# Varying an antibody interface against a DMP19 domain

The target was a DNA mimic protein DMP19 C-terminal domain-containing protein from Gammaproteobacteria, and the binder was an antibody Fv. All structures and outcomes described here were computed, not measured experimentally.

Target sequence: MAQEYPASYDAVSEKYEAVGFSNLSEKEQAIYTIWWLEAEVNNGGFHQYFWNSSGDHAAFALKSLNNIGATKTASLLQQAIDVAFNGKLPESRLERQNHLKIDEVSKMDKLGDLDSEFYEYSENFYEMLDAYVAK

Starting design: VH: QVQLVQSGAEVKKPGASVKVSCKGSGYTFTSHFIHWVRQAPGQRLEWIGEINPPILLIKYNQKFKGRVTLTVDISASTAYMELSSLRSEDTAVYYCARLNKKLKGAFDIWGQGTLVTVSS VL: DVVMTQSPLSLPVTPGEPASISCRSSQSGLYEGDINNSNWYLQKPGQSPQLLIYGNSNRASGVPDRFSGSGSGTDFTLKISRVEAEDVGVYYCMQNHPLLKTFGQGTKVEIK

Structure prediction before any mutation:
């Protein structure tokens, strides 16, 4: 059956604009960060995700994916971090962008393989997220 | 050869619904998202939404949310777009298009288009 | 809302001469400085759109090298170095954003 992204994302996005990320609940932060991970990777791959402001929350997205039991997706995100940053997320967006430029052709190729795996959607992490949030 | 083949033209009255089909062939249907785009006479192309066939993940242009329904029949390699509560301004050619992630999200294959005419 | 603005909207050209079409988006993405991928499509009379340029500057398979794309941020350009009769039709730019795909108004290229 066809499904849209988690229905609560719209409310979380509105709250984020009002109070900022740190004033969201843990479940709201999980909704926000997983949504943007999927949206950016779907749109332009892990390279786009890390290049854009959404990448500011990559560490939280990784933690949230593990918390909801989406271990295959968490593994893909961790592998992408390893390829792009040698396993250590930079502290700022500018630093992430500078890192991505180093060996960019090789990184784009390797991230492209991980993108292809992500596009299989081998686990339904939105169902897992909804179940986690409902607890 | 990769192609998307759409159902034939439809004539509808205001308030009715229309369901347009889009059959993919020559590729693994579940490996690409299907997008829907329309073009009213003399107007620009307008994105309607997308569907991911494997898990049926859907995103809609907010303009159409509540009136459009995207579905797939994986066994038939066919995507569907249903638009309800039709108005005269919904008169347009409706296209399905295959998104290619390796081409940075470009639409590399388009269906031939389905003219939907809404008139009283 | 992202608005894509093409210029010119009508472009009569003499065969063999160059043509240039510009496209500007009202914003580069959700946040300033974000990457946006732009695409160019040609819709020949009576046909579906066909892909010409993806990712700002990459030619799609089978597209002649007389077509080139350039630009970044909010400003994008499609150039045809020597227009041929088969190049007539309406050219559309599209900005690819996670929340919304937005097309320009189209530029009608025709032989004068």
């Amino acid at each position: 059956m066809a499904q849209e992204y988690p229905a609560s994302y719209d409310a979380v996005s509105e709250k984020y604009e009002a109070v900022g990320f740190s004033n969201l609940s843990e479940k709201e932060q999980a909704i926000y960060t997983i949504w943007w991970l999927e949206a950016e990777v779907n749109n332009g791959g892990f390279h786009q995700y890390f290049w854009n402001s959404s990448g500011d929350h990559a560490a939280f997205a990784l933690k949230s994916l593990n918390n909801i039991g989406a271990t295959k997706t968490a593994s893909l995100l961790q592998q992408a971090i390893d390829v792009a940053f040698n396993g250590k997320l930079p502290e700022s967006r500018l630093e992430r962008q500078n890192h991505l430029k180093i060996d960019e052709v090789s990184k784009m190729d390797k991230l492209g393989d991980l993108d292809s795996e992500f596009y299989e959607y081998s686990e339904n992490f939105y169902e897992m997220l909804d179940a986690y949030v409902a607890k | 050869q990769v192609q998307l083949v759409q159902s034939g033209a439809e004539v509808k009255k205001p308030g009715a619904s229309v369901k347009v089909s889009c059959k993919g062939s020559g590729y693994t249907f579940t490996s690409h998202f299907i997008h829907w785009v329309r073009q009213a006479p003399g107007q620009r192309l307008e994105w309607i939404g997308e569907i991911n066939p494997p898990i049926l993940l859907i995103k809609y242009n907010q303009k159409f949310k509540g009136r459009v329904t995207l579905t797939v029949d994986i066994s038939a390699s066919t995507a569907y777009m249903e638009l309800s509560s039709l108005r005269s301004e919904d008169t347009a050619v409706y296209y399905c298009a295959r998104l290619n992630k390796k081409l940075k999200g470009a639409f590399d294959i388009w269906g031939q288009g389905t003219l939907v005419t809404v008139s009283s | 809302d992202v608005v894509m603005t093409q210029s010119p909207l009508s472009l009569p050209v003499t065969p063999g001469e160059p043509a240039s079409i510009s496209c500007r988006s009202s914003q580069s993405g959700l946040y300033e400085g974000d990457i946006n991928n732009s695409n160019w499509y040609l819709q020949k009379p009576g046909q579906s759109p066909q892909l010409l340029i993806y990712g700002n500057s990459n030619r799609a398979s089978g597209v002649p090298d007389r077509f080139s794309g350039s630009g970044s941020g909010t400003d994008f350009t499609l150039k045809i170095s020597r227009v041929e009769a088969e190049d007539v039709g309406v050219y559309y730019c599209m900005q690819n954003h996670p929340l919304l795909k937005t097309f320009g108004q189209g530029t009608k290229v025709e032989i004068k």

Numbering runs sequentially along each chain, with antibody residues labelled heavy or light.

In the starting model, heavy F33 and K101 lay against target N42, while CDR-H2 reached target Y121, Y126 and the N-terminus. Heavy K59 formed a salt bridge with target E38, and heavy framework residue K65 paired with target E4 and D10. On the light side, CDR-L3 rested on target W35, W36, A39 and N43, and CDR-L1 extended to target W51, N52, S53 and R93.

Each mutant was compared with the parent sequence, meaning the best design up to that point.

## The light-chain loops and CDR-H3

The first mutant was light G33A/N96H. G33 in CDR-L1 had hydrogen-bonded through its backbone to target R93, and N96 in CDR-L3 had bonded to target N43. The prediction hardly moved, and the parent sequence stayed. Alanine only grazed R93, while histidine packed against N43 and bonded to it through both backbone and side chain. The changes may have offset each other, or both may have mattered little.

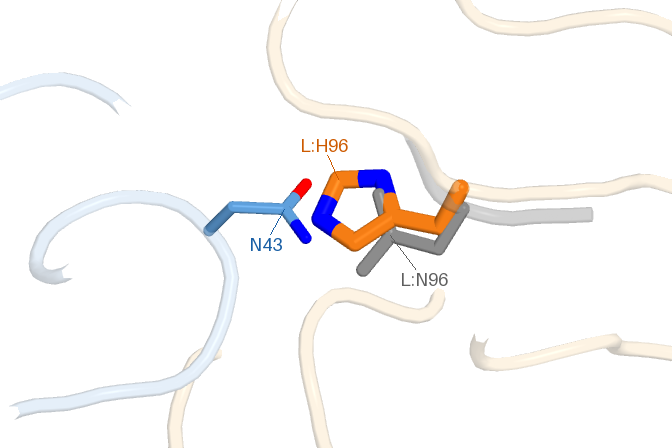
Light N96H is shown beside target N43, with the old side chain gray, the new one orange and the target blue. In every panel, a dashed line is a polar contact in that particular model; the discussion ignores those that don't recur across predictions.

Light I35Y replaced a CDR-L1 residue that leaned on target W51 and made a backbone hydrogen bond to target N52. It brought neither a predicted gain nor a loss and was set aside. Tyrosine packed against target Q48 instead and kept the bond to N52, suggesting some freedom in the side chain while the backbone stayed engaged.

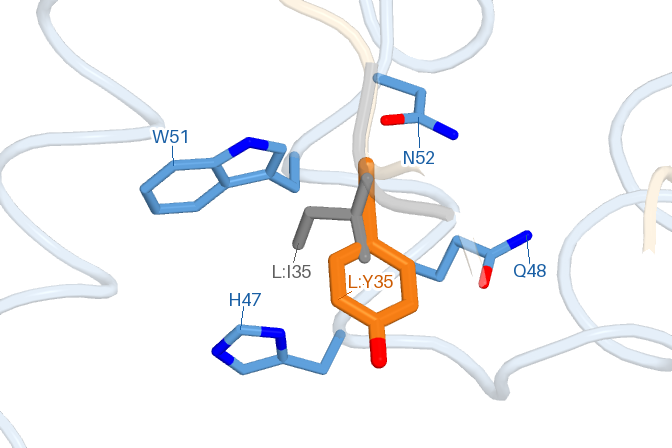
Light I35Y is shown with target H47, Q48, W51 and N52.

Light D34T/N96E altered both the contact with target N43 and a CDR-L1 aspartate. That aspartate touched target N52 and formed a salt bridge with R93, though it sat near the like charge of target E40. The result was a predicted loss, and the pair was dropped. Glutamate still bonded to N43, but threonine made only faint contacts, and light I35 lost its backbone bond to N52. A loosened CDR-L1 was a plausible cause, although this mutant could not separate the changes.

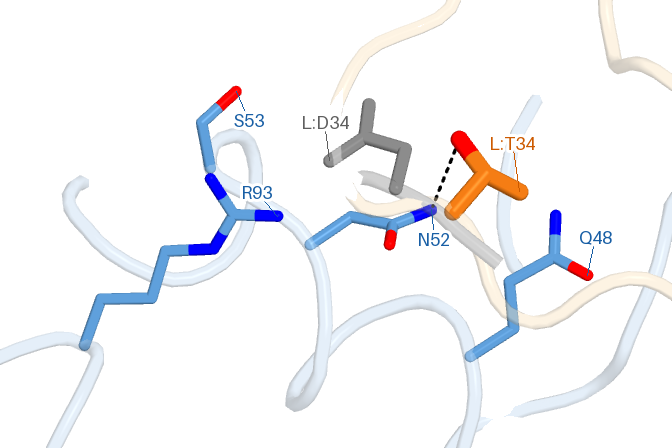
Light D34T is shown with target Q48, N52, S53 and R93.

The next mutant combined heavy K101F/light I35P. The CDR-H3 lysine had hydrogen-bonded to target N42 and packed against N42 and Y119, while the isoleucine had engaged target W51 and N52. The pair came out about level with the parent sequence and was not kept. Phenylalanine preserved the packing without the bond. Proline made no lasting contact, and light G33 and D34 lost their respective contacts with target R93 and N52. A benefit in one chain may have masked a cost in the other.

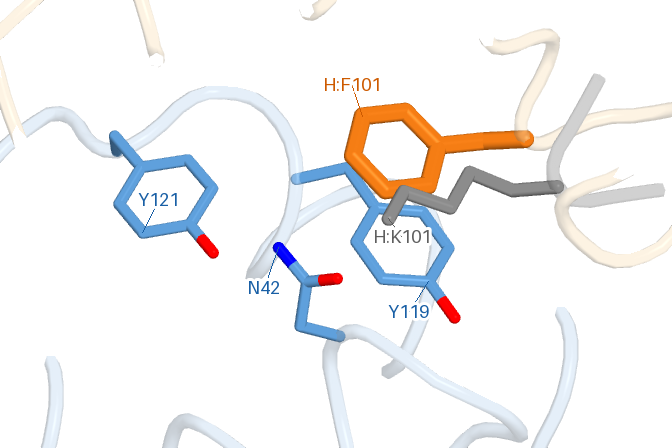
Heavy K101F is shown with target N42, Y119 and Y121.

Light D34S removed the aspartate near target E40, N52 and R93. The prediction was essentially unchanged, so aspartate remained. Serine had no stable partner, and light G33 lost its bond to R93. Relief from repulsion by E40 perhaps compensated for the missing salt bridge.

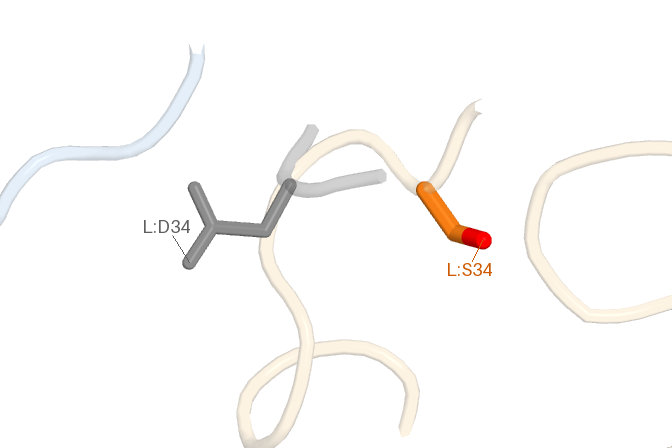
Light D34S is shown with the old binder laid onto the new pose and no target residue near enough to draw.

Heavy K101Q exchanged the lysine against target N42 and Y119 for a neutral amide. This gave a predicted gain and became the parent sequence. Glutamine still bonded to N42 and packed against Y119, so added contacts did not explain the result. One possibility was that a neutral group cost less to withdraw from water than a charge with no salt-bridge partner.

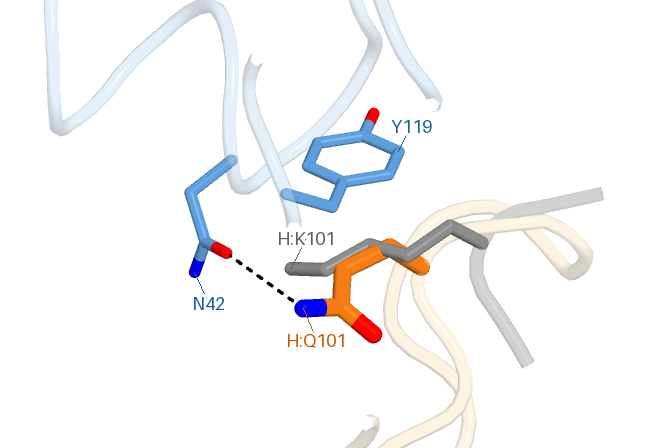
Heavy K101Q is shown with target N42 and Y119.

Light I35P was then tested alone. In the new parent sequence, the isoleucine touched target Q48 and W51 and retained its backbone bond to N52. A predicted loss followed, and isoleucine stayed. Proline held none of these contacts, the backbone bonds from light E32 and G33 to target R93 disappeared, and heavy I58 no longer packed against target Q3. Proline lacks a backbone NH and restricts loop shape, which probably disturbed CDR-L1 both here and in the earlier pairing with heavy K101F.

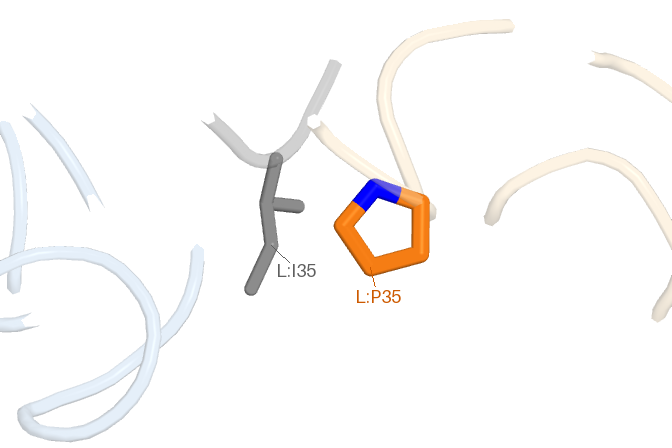
Light I35P is shown with the old binder superimposed on the new pose and no target residue within drawing range.

## The heavy-chain face

Heavy I58V shortened a CDR-H2 residue that touched target A2 and Q3 and bonded backbone to backbone with Q3. It made little predicted difference and was not adopted. Valine kept that bond and lay against target Q3 and E4, while heavy I51 picked up A2. Either branched side chain seemed able to support the backbone pairing.

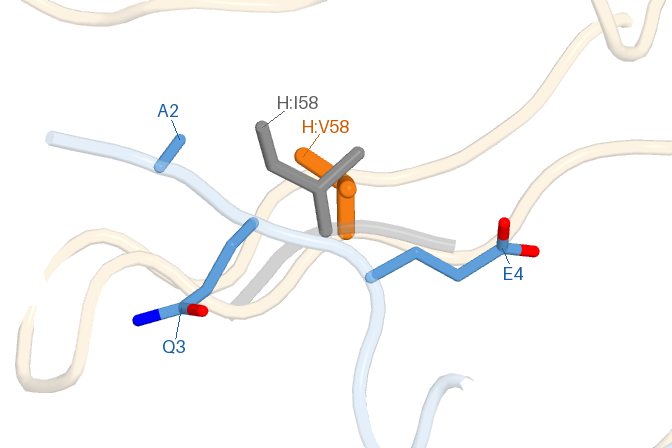
Heavy I58V is shown with target A2, Q3 and E4.

Heavy Q101Y put a ring in place of the glutamine that bonded to target N42 and touched Y119. The two versions ranked about equally, and glutamine was retained. Tyrosine packed against Y119 without bonding to N42. This suggested that shedding the lysine mattered more than having that hydrogen bond.

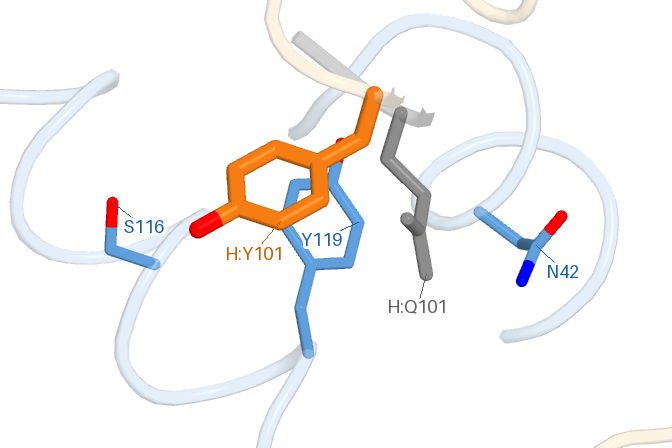
Heavy Q101Y is shown with target N42, S116 and Y119.

Heavy F33Y added a hydroxyl to the CDR-H1 ring lying against target N42 and Y121. With no clear predicted gain or loss, the parent sequence stood. Tyrosine stayed on N42 and bonded to target E38, while heavy P54 and I55 gained contacts with target Y121 and Y126, respectively. However, heavy L56 and I58 lost their backbone bonds to target Q3, so one part of the interface may have tightened at another's expense.

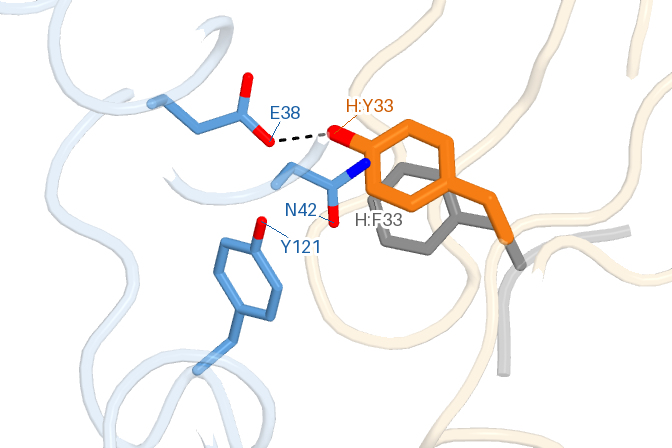
Heavy F33Y is shown with target E38, N42 and Y121.

## Around the target helix from W35 to N43

Light N36Y enlarged a CDR-L1 residue that had no consistent contact with the target. The outcome was a predicted gain, and the change joined heavy K101Q in the parent sequence. Tyrosine hydrogen-bonded to target E40 and packed against E40 and Q48. Light Y31 also gained packing with target Y16 and a bond to Y32, although light I35 and N37 let go of Q48. The longer side chain likely bridged a gap, offering the acidic E40 a hydrogen-bond donor.

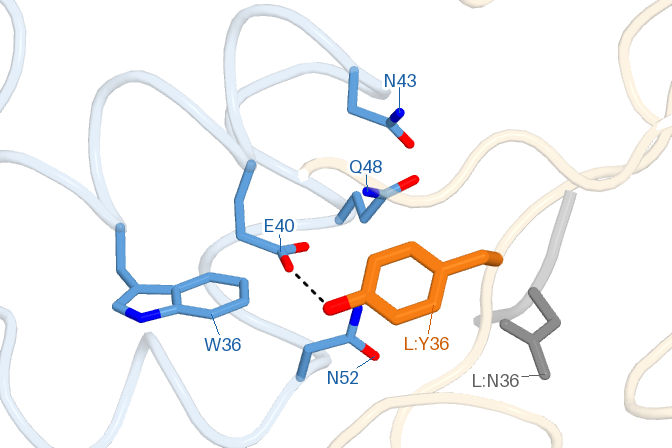
Light N36Y is shown with target W36, E40, N43, Q48 and N52.

Heavy I55M/K59W changed CDR-H2, where I55 had touched target Y121 and N124, and K59 had rested on target W35 while pairing with E38. The prediction stayed about the same, and neither change was kept. Methionine extended its contacts to target F125 and Y126, and tryptophan lay among target Y5, Y9 and W35. Broader packing may simply have made up for the lost salt bridge.

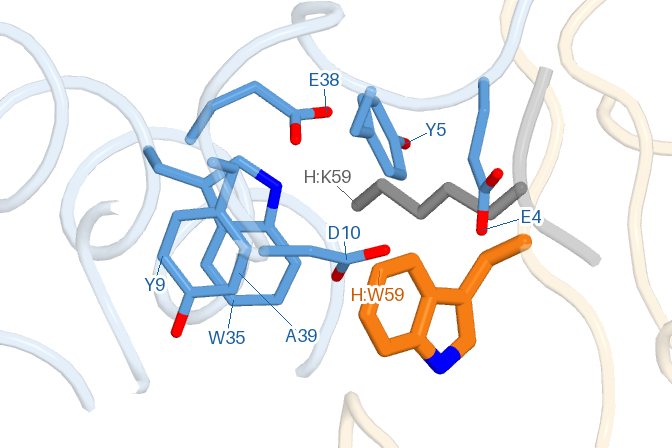
Heavy K59W is shown among target residues including Y5, Y9, W35 and E38.

Heavy I51L, also in CDR-H2, altered a residue that only brushed target A2. Its predicted effect was neutral, leaving isoleucine in place. Leucine met A2 more fully, but a small contact with a probably mobile chain end may have been worth little.

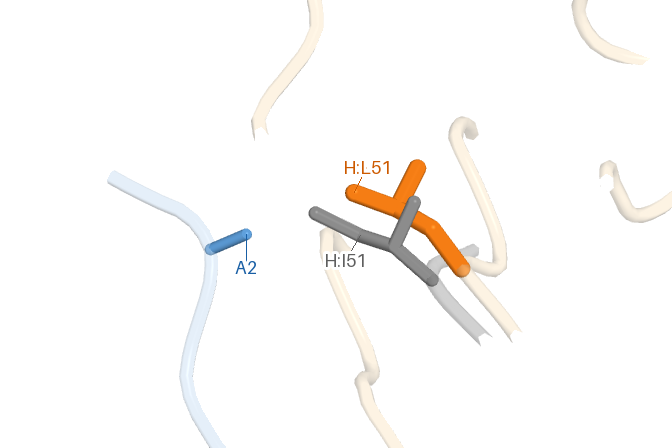
Heavy I51L is shown with target A2.

Light N96G stripped the side chain from a residue that by then bonded to target N43 through both side chain and backbone. The mutant roughly matched the parent sequence and was not carried forward. Glycine kept the backbone bond. Together with the earlier histidine mutant, this implied that the asparagine side chain was dispensable.

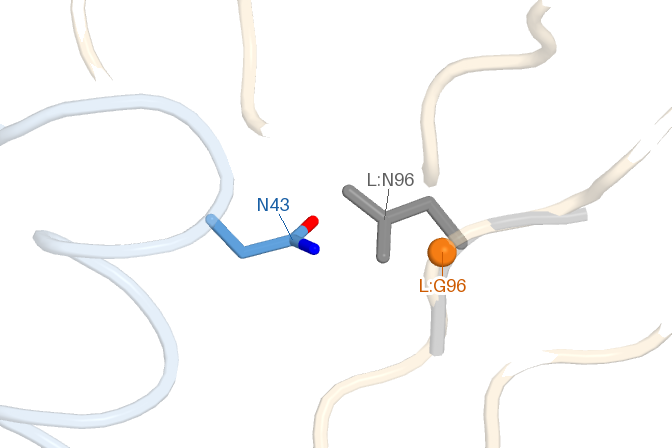
Light N96G is shown with target N43.

Light D34T was next made on its own. The aspartate now touched target N52, bonded to the backbone and side chain of target S53, and formed its salt bridge with R93. Replacing it produced a predicted loss, so it stayed. Threonine merely skimmed target W51 and N52, and light Y31 lost its contacts with target Y16 and Y32. A neutral, branched residue apparently could not sustain this polar network. Serine's earlier tolerance may have reflected its unbranched shape or a parent sequence in which aspartate lacked the S53 bonds.

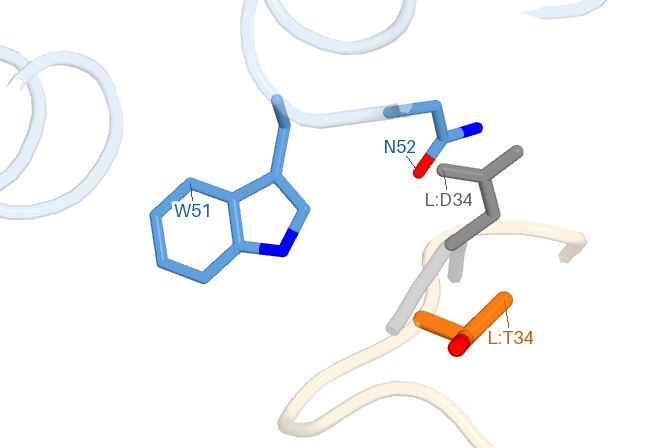
Light D34T is shown with target W51 and N52, with the old binder laid onto the new pose.

## The heavy loops beside target S116 to Y121

Heavy K102Y/light L30F changed a CDR-H3 lysine that scarcely reached target S116 and Y119, along with a CDR-L1 leucine resting on target W36. No appreciable predicted gain or loss emerged, and the pair was left behind. Tyrosine packed against S116 and bonded to it, but phenylalanine found no stable contact, and heavy Q101 lost its bond to target N42. These effects may have cancelled.

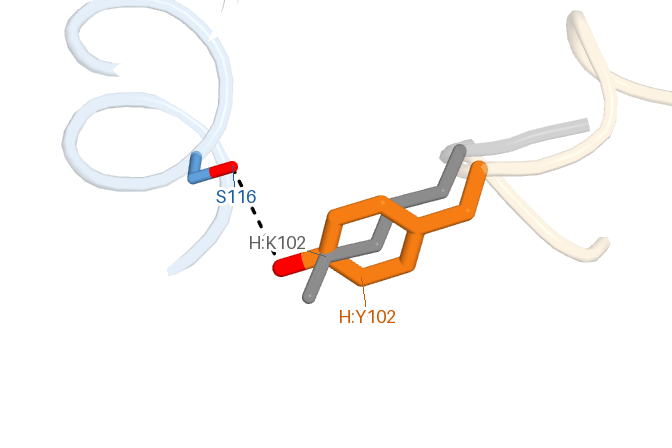
Heavy K102Y is shown with target S116.

Heavy P54K/G105S replaced a CDR-H2 proline with no persistent target contact and a CDR-H3 glycine that just grazed target N43. Together they yielded a predicted gain and entered the parent sequence. Lysine bonded to the backbone of target E120 and lay against Y121, while serine bonded to the backbone of target N42 and packed against N43. Both plausibly supplied donors to backbone carbonyls, but neither was tested alone, so the credit belonged to the pair.

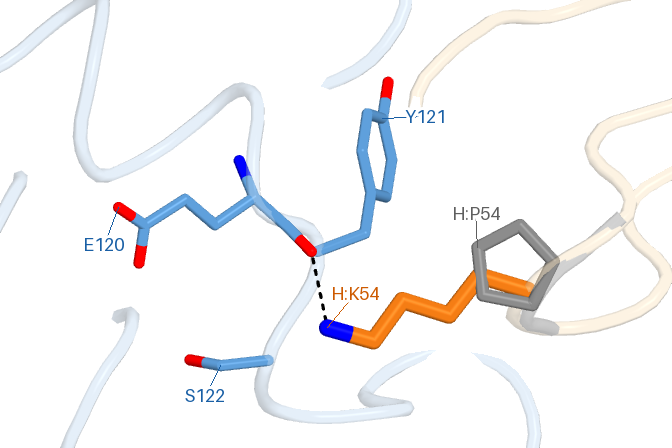
Heavy P54K is shown with target E120, Y121 and S122.

## The interface as a whole

The best design carried heavy P54K/K101Q/G105S and light N36Y. It showed a large predicted gain over the start, and its interface was modelled with confidence.

Final design: VH: QVQLVQSGAEVKKPGASVKVSCKGSGYTFTSHFIHWVRQAPGQRLEWIGEINPKILLIKYNQKFKGRVTLTVDISASTAYMELSSLRSEDTAVYYCARLNQKLKSAFDIWGQGTLVTVSS VL: DVVMTQSPLSLPVTPGEPASISCRSSQSGLYEGDIYNSNWYLQKPGQSPQLLIYGNSNRASGVPDRFSGSGSGTDFTLKISRVEAEDVGVYYCMQNHPLLKTFGQGTKVEIK

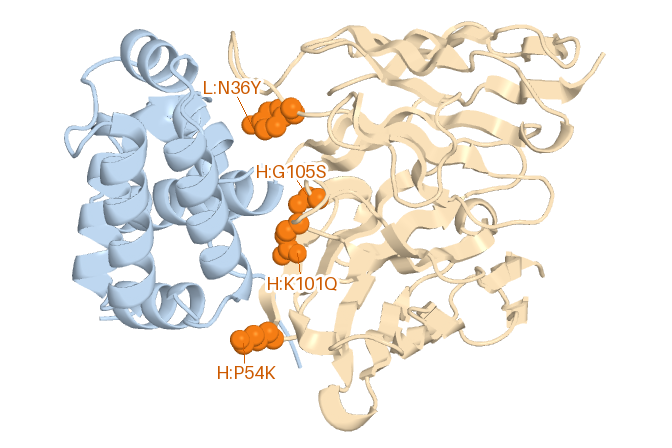
The final complex is shown with the target pale blue, the binder pale orange and the side chains that differ from the start as orange spheres.

Against this target, the predictions favored hydrogen-bond donors at positions that had been making little contact: tyrosine at light 36 for target E40, and lysine at heavy 54 together with serine at heavy 105 for the target backbone. At heavy 101 they preferred an uncharged residue against target Y119, with glutamine and tyrosine faring similarly.

These contacts sat alongside nonpolar packing by light L30, P98 and L99 around target W35 and W36, and by heavy F33, I55 and L57 around target Y121 and Y126. Heavy K59 and K65 met the target's acidic residues, although K59 could give way to tryptophan when paired with heavy I55M. Light 96 and heavy 51 and 58 also allowed some variation.

In CDR-L1, the predictions favored keeping aspartate at light 34 for target S53 and R93, and a residue at light 35 whose backbone could bond to target N52. They argued against threonine at light 34 and proline at light 35, and offered little reward for aromatic changes that gained contacts in one place while giving up comparable ones in another.